User: The target is a putative zinc ribbon domain-containing protein: MKCESCGMPMGKPEDYGAGKVGNKYCRYCTDPKGNLKSREEVRRGWAQFVMKTTGKSQEEAEKSIDAEMKRMPAWKS
The starting antibody Fv, numbered sequentially along each chain, is: VH: QVQLVQSGAEVKKPGASVKVSCKAFGYTFTDYLMHWVRQAPGQGLEWVGWIDPDDGKTRYAQKFQGRVTMTRDTSISTAYMELSRLRSDDTAVYYCARLRIVGYYAPLSWGQGTMVTVSS VL: DIQMTQSPSSVSASVGDRVTIACQASQYVDKALNWYQQRPGKAPQLLIYAASYLESGVPSRFSGSGSGTDFTLTINSLQPEDFATYYCQQSYDLPLTFGGGTKLEIK

Predicted structure:
Amino acid sequence: MKCESCGMPMGKPEDYGAGKVGNKYCRYCTDPKGNLKSREEVRRGWAQFVMKTTGKSQEEAEKSIDAEMKRMPAWKS
Amino acid sequence: QVQLVQSGAEVKKPGASVKVSCKAFGYTFTDYLMHWVRQAPGQGLEWVGWIDPDDGKTRYAQKFQGRVTMTRDTSISTAYMELSRLRSDDTAVYYCARLRIVGYYAPLSWGQGTMVTVSS
Amino acid sequence: DIQMTQSPSSVSASVGDRVTIACQASQYVDKALNWYQQRPGKAPQLLIYAASYLESGVPSRFSGSGSGTDFTLTINSLQPEDFATYYCQQSYDLPLTFGGGTKLEIK
Repeated sequence: MKCESCGMPMGKPEDYGAGKVGNKYCRYCTDPKGNLKSREEVRRGWAQFVMKTTGKSQEEAEKSIDAEMKRMPAWKS
Repeated sequence: QVQLVQSGAEVKKPGASVKVSCKAFGYTFTDYLMHWVRQAPGQGLEWVGWIDPDDGKTRYAQKFQGRVTMTRDTSISTAYMELSRLRSDDTAVYYCARLRIVGYYAPLSWGQGTMVTVSS
Repeated sequence: DIQMTQSPSSVSASVGDRVTIACQASQYVDKALNWYQQRPGKAPQLLIYAASYLESGVPSRFSGSGSGTDFTLTINSLQPEDFATYYCQQSYDLPLTFGGGTKLEIK
């Protein structure tokens, strides 16, 4: 099962939001109660991972993530 | 399906330059970083740097700073890596590798490699 | 830089054996750990990403585990085509760094 917010595969309970198997969203895209974060919170958090891995600025990382978010069920227009 | 096709093997003398190409198929070339990684014969993998095909920005490993230049041509979906002032220990297979975003993880998808041999 | 240490550097095993390869990061990398297979004369190919998820088309005899600094790749029921060198790679921070490789030789 893949996170409907970021596309991350969820194969183990700890991958799901709040550890709840069957949640549509992963642990990174959800608050401690397992609810999907706002679009801007997800964008910022996801971009921070890209910044760390690539060394891009926040603006550059967010631009990359915007393309991916447009493809996700949670964020389609 | 994603495919990265690299230019053919090169034989160079010390002091020369080499430019390796990497043509991308099956995805939007400008959406993902292109990394370059090399492997000397019988050795492990060493990161050289990346280029962002969208705007042409680059990041190089400190070891290669001043000798490597990465460019791209978006009209033909091709990335390039040029290494100058070659020496014998630059003999290696040079790989392009596309960064893939999978949620909060970023694995690499590899080209077939280009052998660069530096010998007198 | 995050140093990646693999062990063993080589292993000989028979078809059908179970083989385990270890990878240690010098710093915390969460689950941002990839495994690649490199057959002789070929480019590396992604086997496992995010420490434990199989890339599409990878046989289920491959599995990965670990989080933080300690990771393992396991091959169950080793096959002749599994003769290759295996590399771990952290994607947590730049520079991207790889383990030294584990060469798997089949008896």

Advisor: Every structure and binding outcome here comes from computation, not experiment.

User: What happens with VH W50E/Y104M and VL S91Y?

Advisor: VH W50 contacts target T54 and K56, VH Y104 nestles among target C6, Y28, G45, W46 and F49, and the VL S91 backbone hydrogen-bonds to target T53. The candidate ranks far worse, with no reliable binding geometry. Losing two aromatic rings is a plausible cause, but no swap is isolated.

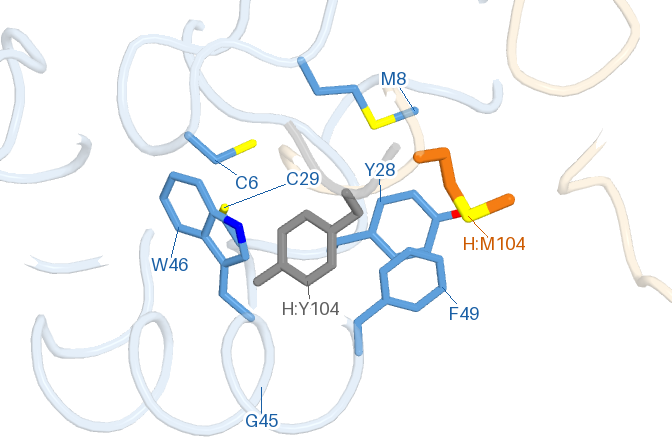
VH Y104M near target C6, W46 and F49, with the old side chain gray, the new orange and target residues blue. Here and below, any dashes link polar atoms that lie close in one sampled model; the text goes by what most predictions agree on, which may be fewer bonds.

User: What about VH D31G with VL K31R/S91A?

Advisor: VH D31 grazes target R71, VL K31 forms salt bridges with target E14 and D15, and VL S91 bonds to target T53. Predicted affinity is about unchanged. The arginine keeps both bridges but approaches the target's positive K12, while glycine and alanine make little contact.

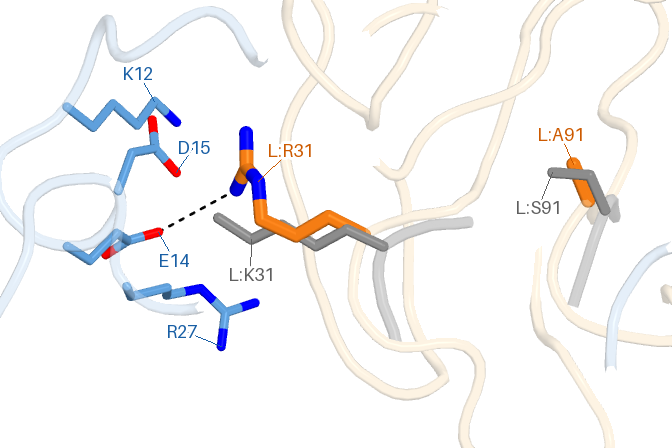
VL K31R/S91A with target K12, E14, D15 and R27.

User: And VH L33F/I101V with VL Y53K?

Advisor: VH L33 rests against target T54 and K56, VH I101 against target W46 and E68, and VL Y53 hydrogen-bonds to target P9, G11 and D15. The predicted loss is large. Three contact patches change together, and no dependable pose emerges to show which matters.

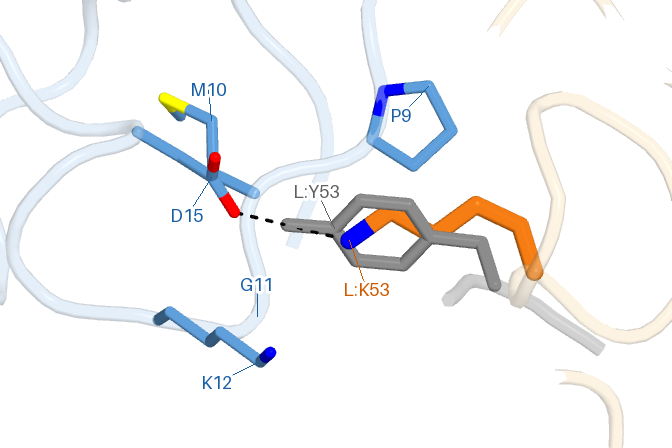
VL Y53K near target P9, G11 and D15.

User: What about just VH D31G and VL S91A?

Advisor: The original residues brush target R71 and bond to target T53, respectively. The ranking holds level. Glycine has no steady contact and alanine only skims T53, so both interactions seem dispensable.

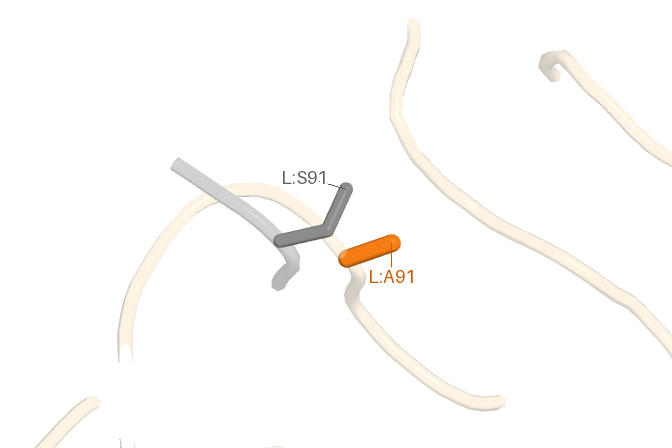
VL S91A, with no target residue close enough to draw.

User: And VL K31R alone?

Advisor: This CDR-L1 lysine pairs with target E14 and D15. The predicted effect is neutral. Here arginine sits near target K12 without either bridge, and VL D30 loses its bonds to target R27 and Y28. New VH contacts with target K56, A67 and R71 may compensate.

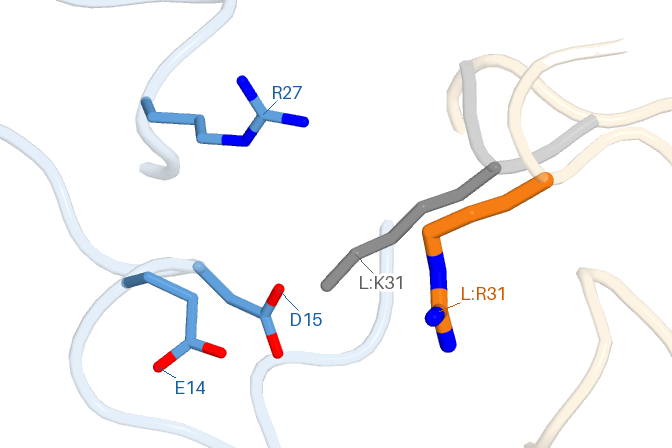
VL K31R beside target E14, D15 and R27.

User: What does VH G103E/Y104H do in CDR-H3?

Advisor: The VH G103 backbone bonds to target C6 and W46, both also touched by VH Y104. The candidate ranks about the same. The pose shifts: glutamate pairs with target K2, and histidine lies against target C6, M8, W46 and F49. These contacts may offset those VL loses at target P9 and G11.

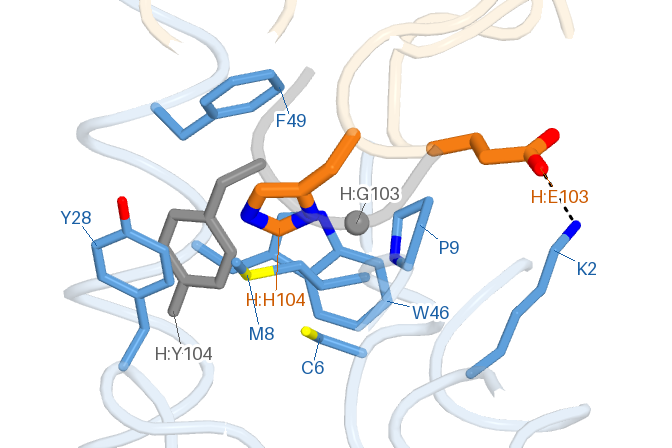
VH G103E/Y104H with target K2, C6, W46 and F49.

User: How does VH Y105Q fare?

Advisor: The tyrosine leans on target M8 and hydrogen-bonds to target Y28. The modelled interaction gets stronger, and this candidate replaces the starting design as the template for further swaps. Glutamine keeps the M8 contact without the Y28 bond, so the contacts leave the gain unexplained.

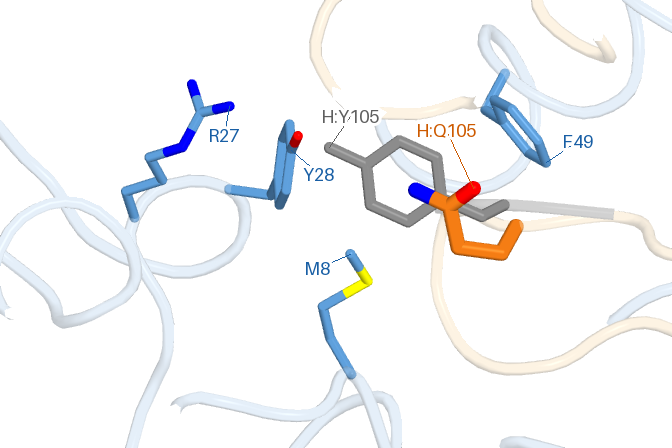
VH Y105Q near target M8 and Y28.

User: What about VH D52E with VL D93R?

Advisor: The aspartates form salt bridges with target K56 and K52, respectively. The predicted effect is positive, and both swaps join the template. Glutamate keeps the K56 bridge, arginine lies along K52 despite their like charges, and VL Y92 gains a hydrogen bond to that lysine. Longer side chains may fit better, though neither is isolated.

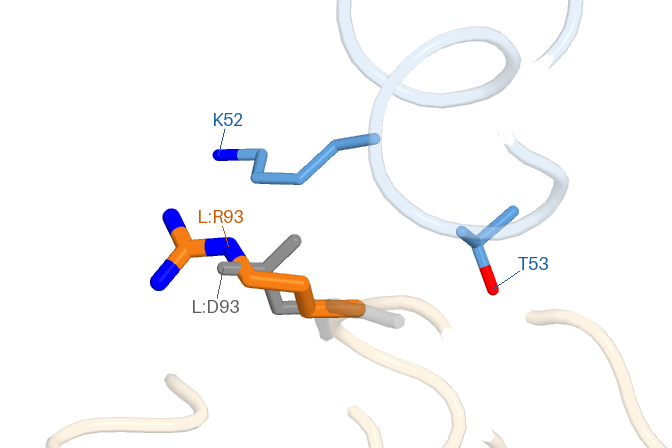
VL D93R beside target K52 and T53.

User: And VH L33I?

Advisor: This CDR-H1 leucine touches target T54 and K56. Predicted affinity hardly moves, so the template stays. Isoleucine makes the same contacts, suggesting that either branching pattern fits.

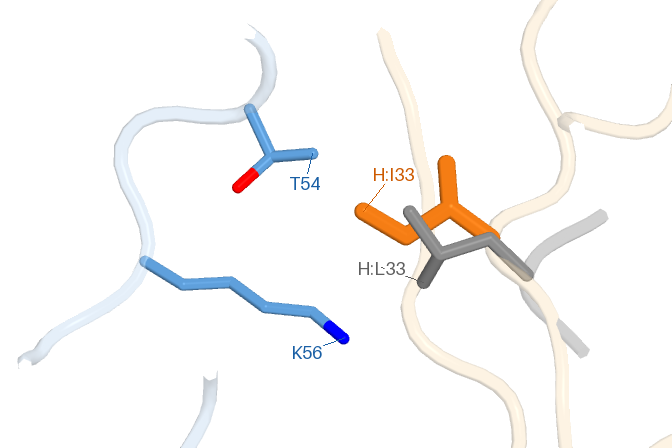
VH L33I with target T54 and K56.

User: What comes of VH Y104G/A106S?

Advisor: VH Y104 fills the site around target W46 and F49, and VH A106 also touches F49. The predicted effect is strongly negative, and the antibody cannot be placed reliably. Removing the ring probably empties a hydrophobic pocket, although the polar serine may contribute.

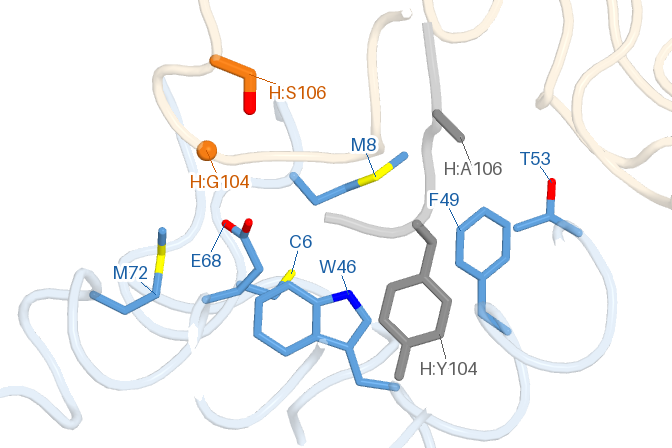
VH Y104G/A106S laid onto the earlier design's pose, near target C6, W46 and F49.

User: How about VH W50Y?

Advisor: This CDR-H2 tryptophan presses against target T54 and hydrogen-bonds to its backbone. Predicted affinity is lower. Tyrosine retains both interactions, so the contacts offer no clear cause; perhaps its smaller ring covers the threonine less well.

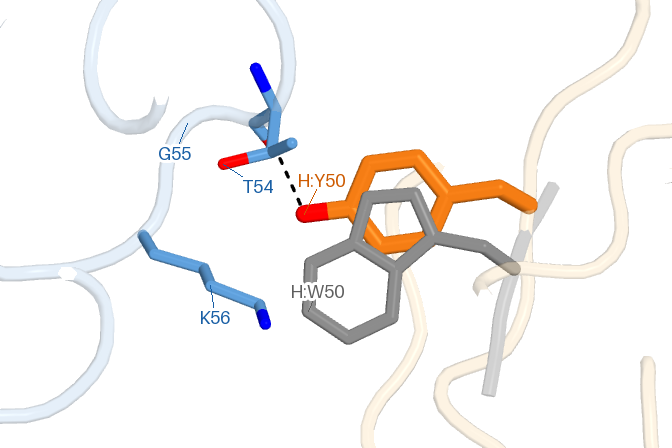
VH W50Y near target T54, G55 and K56.

User: And VH L33I/K57I with VL L96P?

Advisor: VH L33 touches target T54 and K56, VH K57 pairs with target E60, and VL L96 grazes target T53. This candidate ranks better and becomes the template. VH I33 keeps its contacts, VH I57 only brushes E60, and VL P96 has no steady partner. Since VH L33I alone is neutral, the other swaps or the combination probably matter, for reasons the contacts do not reveal.

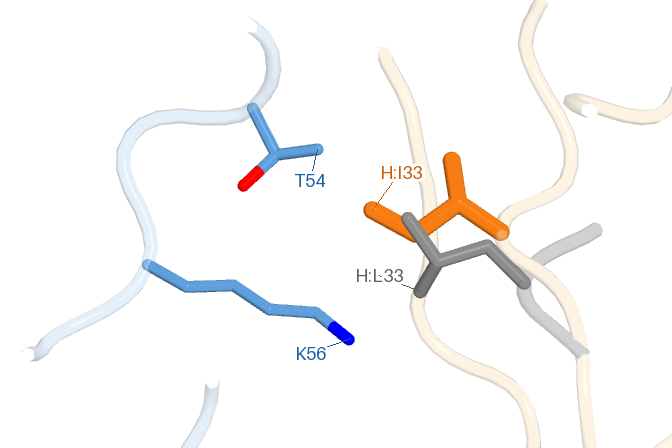
VH L33I beside target T54 and K56.

User: What about VH V102I/P107H with VL K31Y?

Advisor: VH V102 skims target G7, M8 and P9, VH P107 has no stable target contact, and VL K31 bridges to target E14 and D15. There is a predicted gain, and all three enter the template. VH I102 meets target G7, VH H107 stays unengaged, and VL Y31 rests on target R27, while VH I101 moves from target W46 to F49 and V50. Improved packing may outweigh the lost salt bridges.

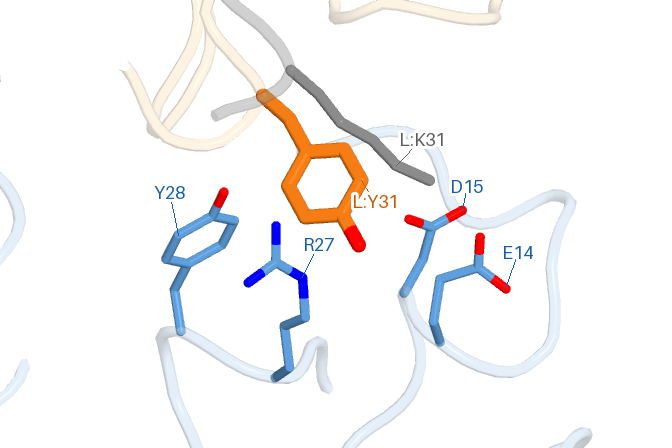
VL K31Y with target E14, D15, R27 and Y28.

User: How does VL D30V/Y53K/L94Y do?

Advisor: VL D30 bonds to target R27 and Y28, VL Y53 contacts target P9, G11 and D15, and VL L94 meets target K52 and T54. The modelled interaction gets weaker. Valine loses contact, lysine bonds to P9 and D15 without the ring's packing, and the new tyrosine keeps leucine's contacts while adding target G55. The first two swaps are likelier causes, but remain unseparated.

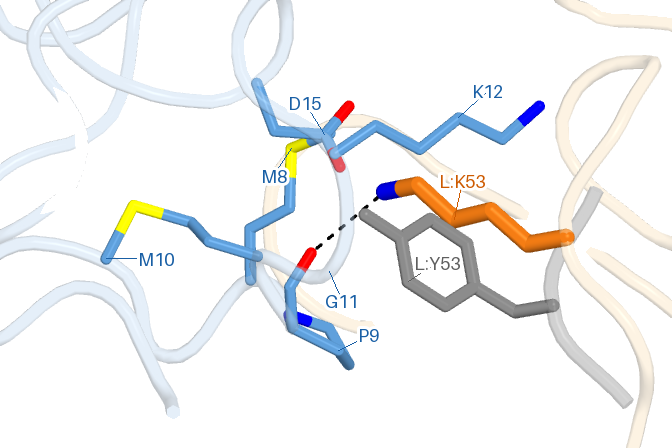
VL Y53K among target P9, G11 and D15.

User: And VH G103A?

Advisor: The glycine backbone hydrogen-bonds to target W46. Predicted affinity is far lower. Alanine touches target M8, but the W46 bond disappears and VH Y104 loses target C6. The methyl group probably disturbs the loop's fit in this pose; the glutamate tolerated earlier comes with VH Y104H and a shifted pose.

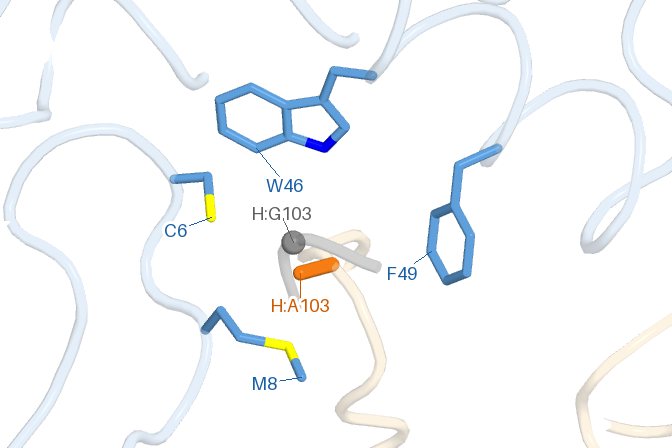
VH G103A near target C6, M8 and W46.

User: What does VH I102Q do?

Advisor: The isoleucine sits against target G7. The candidate ranks level with the template, which stays. Glutamine touches target P9 instead, and VH R100 nears the like-charged target K2. The position appears to tolerate a polar side chain.

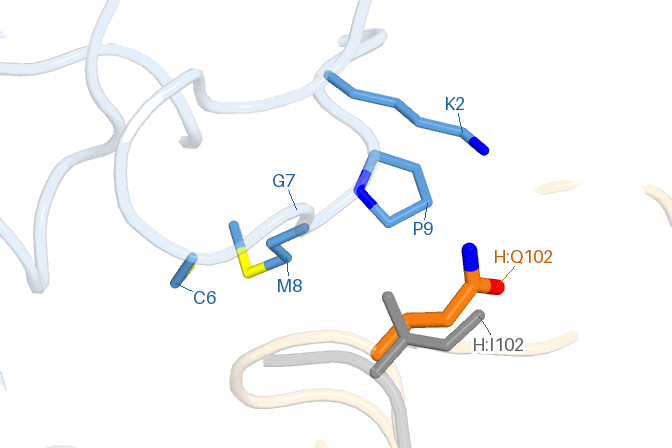
VH I102Q with target K2, G7 and P9.

User: What about the reversion VH I102V?

Advisor: Again the starting contact is target G7. The predicted effect is neutral, and isoleucine remains. Valine also reaches G7, suggesting that the extra carbon contributes little to the earlier gain.

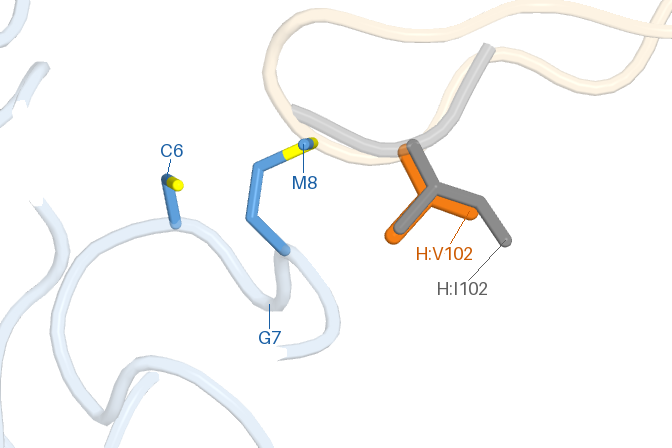
VH I102V beside target C6, G7 and M8.

User: And VH R59H with VL Y31R?

Advisor: VH R59 bonds to the target G55 backbone, and VL Y31 lies on target R27. The modelled interaction is about as strong, so neither swap is kept. Histidine makes only glancing contact, while arginine pairs with target D15 near target K12. Gains and losses may cancel.

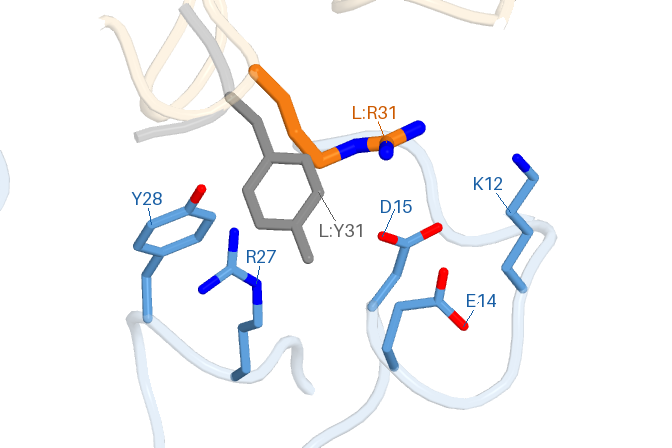
VL Y31R near target K12, D15 and R27.

User: Which design ranks best overall?

Advisor: The template carrying VH L33I/D52E/K57I/V102I/Y105Q/P107H and VL K31Y/D93R/L96P, which ranks far better than the start and has a confidently predicted interface: VH: QVQLVQSGAEVKKPGASVKVSCKAFGYTFTDYIMHWVRQAPGQGLEWVGWIEPDDGITRYAQKFQGRVTMTRDTSISTAYMELSRLRSDDTAVYYCARLRIIGYQAHLSWGQGTMVTVSS VL: DIQMTQSPSSVSASVGDRVTIACQASQYVDYALNWYQQRPGKAPQLLIYAASYLESGVPSRFSGSGSGTDFTLTINSLQPEDFATYYCQQSYRLPPTFGGGTKLEIK

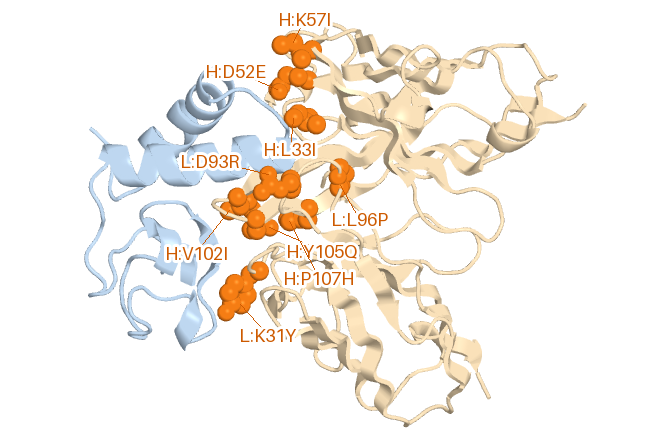
The whole final complex, with the target pale blue, the binder pale orange and side chains changed from the start as orange spheres.

User: What does this target want from a binder?

Advisor: The predictions favor a ring at VH 104 against target C6, M8, W46 and F49, with glycine at VH 103 in this pose and glutamine over tyrosine at VH 105. Around target T54 and K56, they favor tryptophan at VH 50, with leucine or isoleucine at VH 33 and an acid at VH 52.

Support for the VL choices comes from combined swaps and is less certain: VL D30 and Y31 at target R27, VL Y53 at target P9, G11 and D15, and VL Y92 and R93 along target K52. VH 102 is permissive, and the salt bridges from VH 57, VL 31 and VL 93 appear expendable. The predictions argue against shrinking VH W50 or placing alanine at VH 103 and, less directly, against removing the VH 104 ring or placing lysine at VL 53.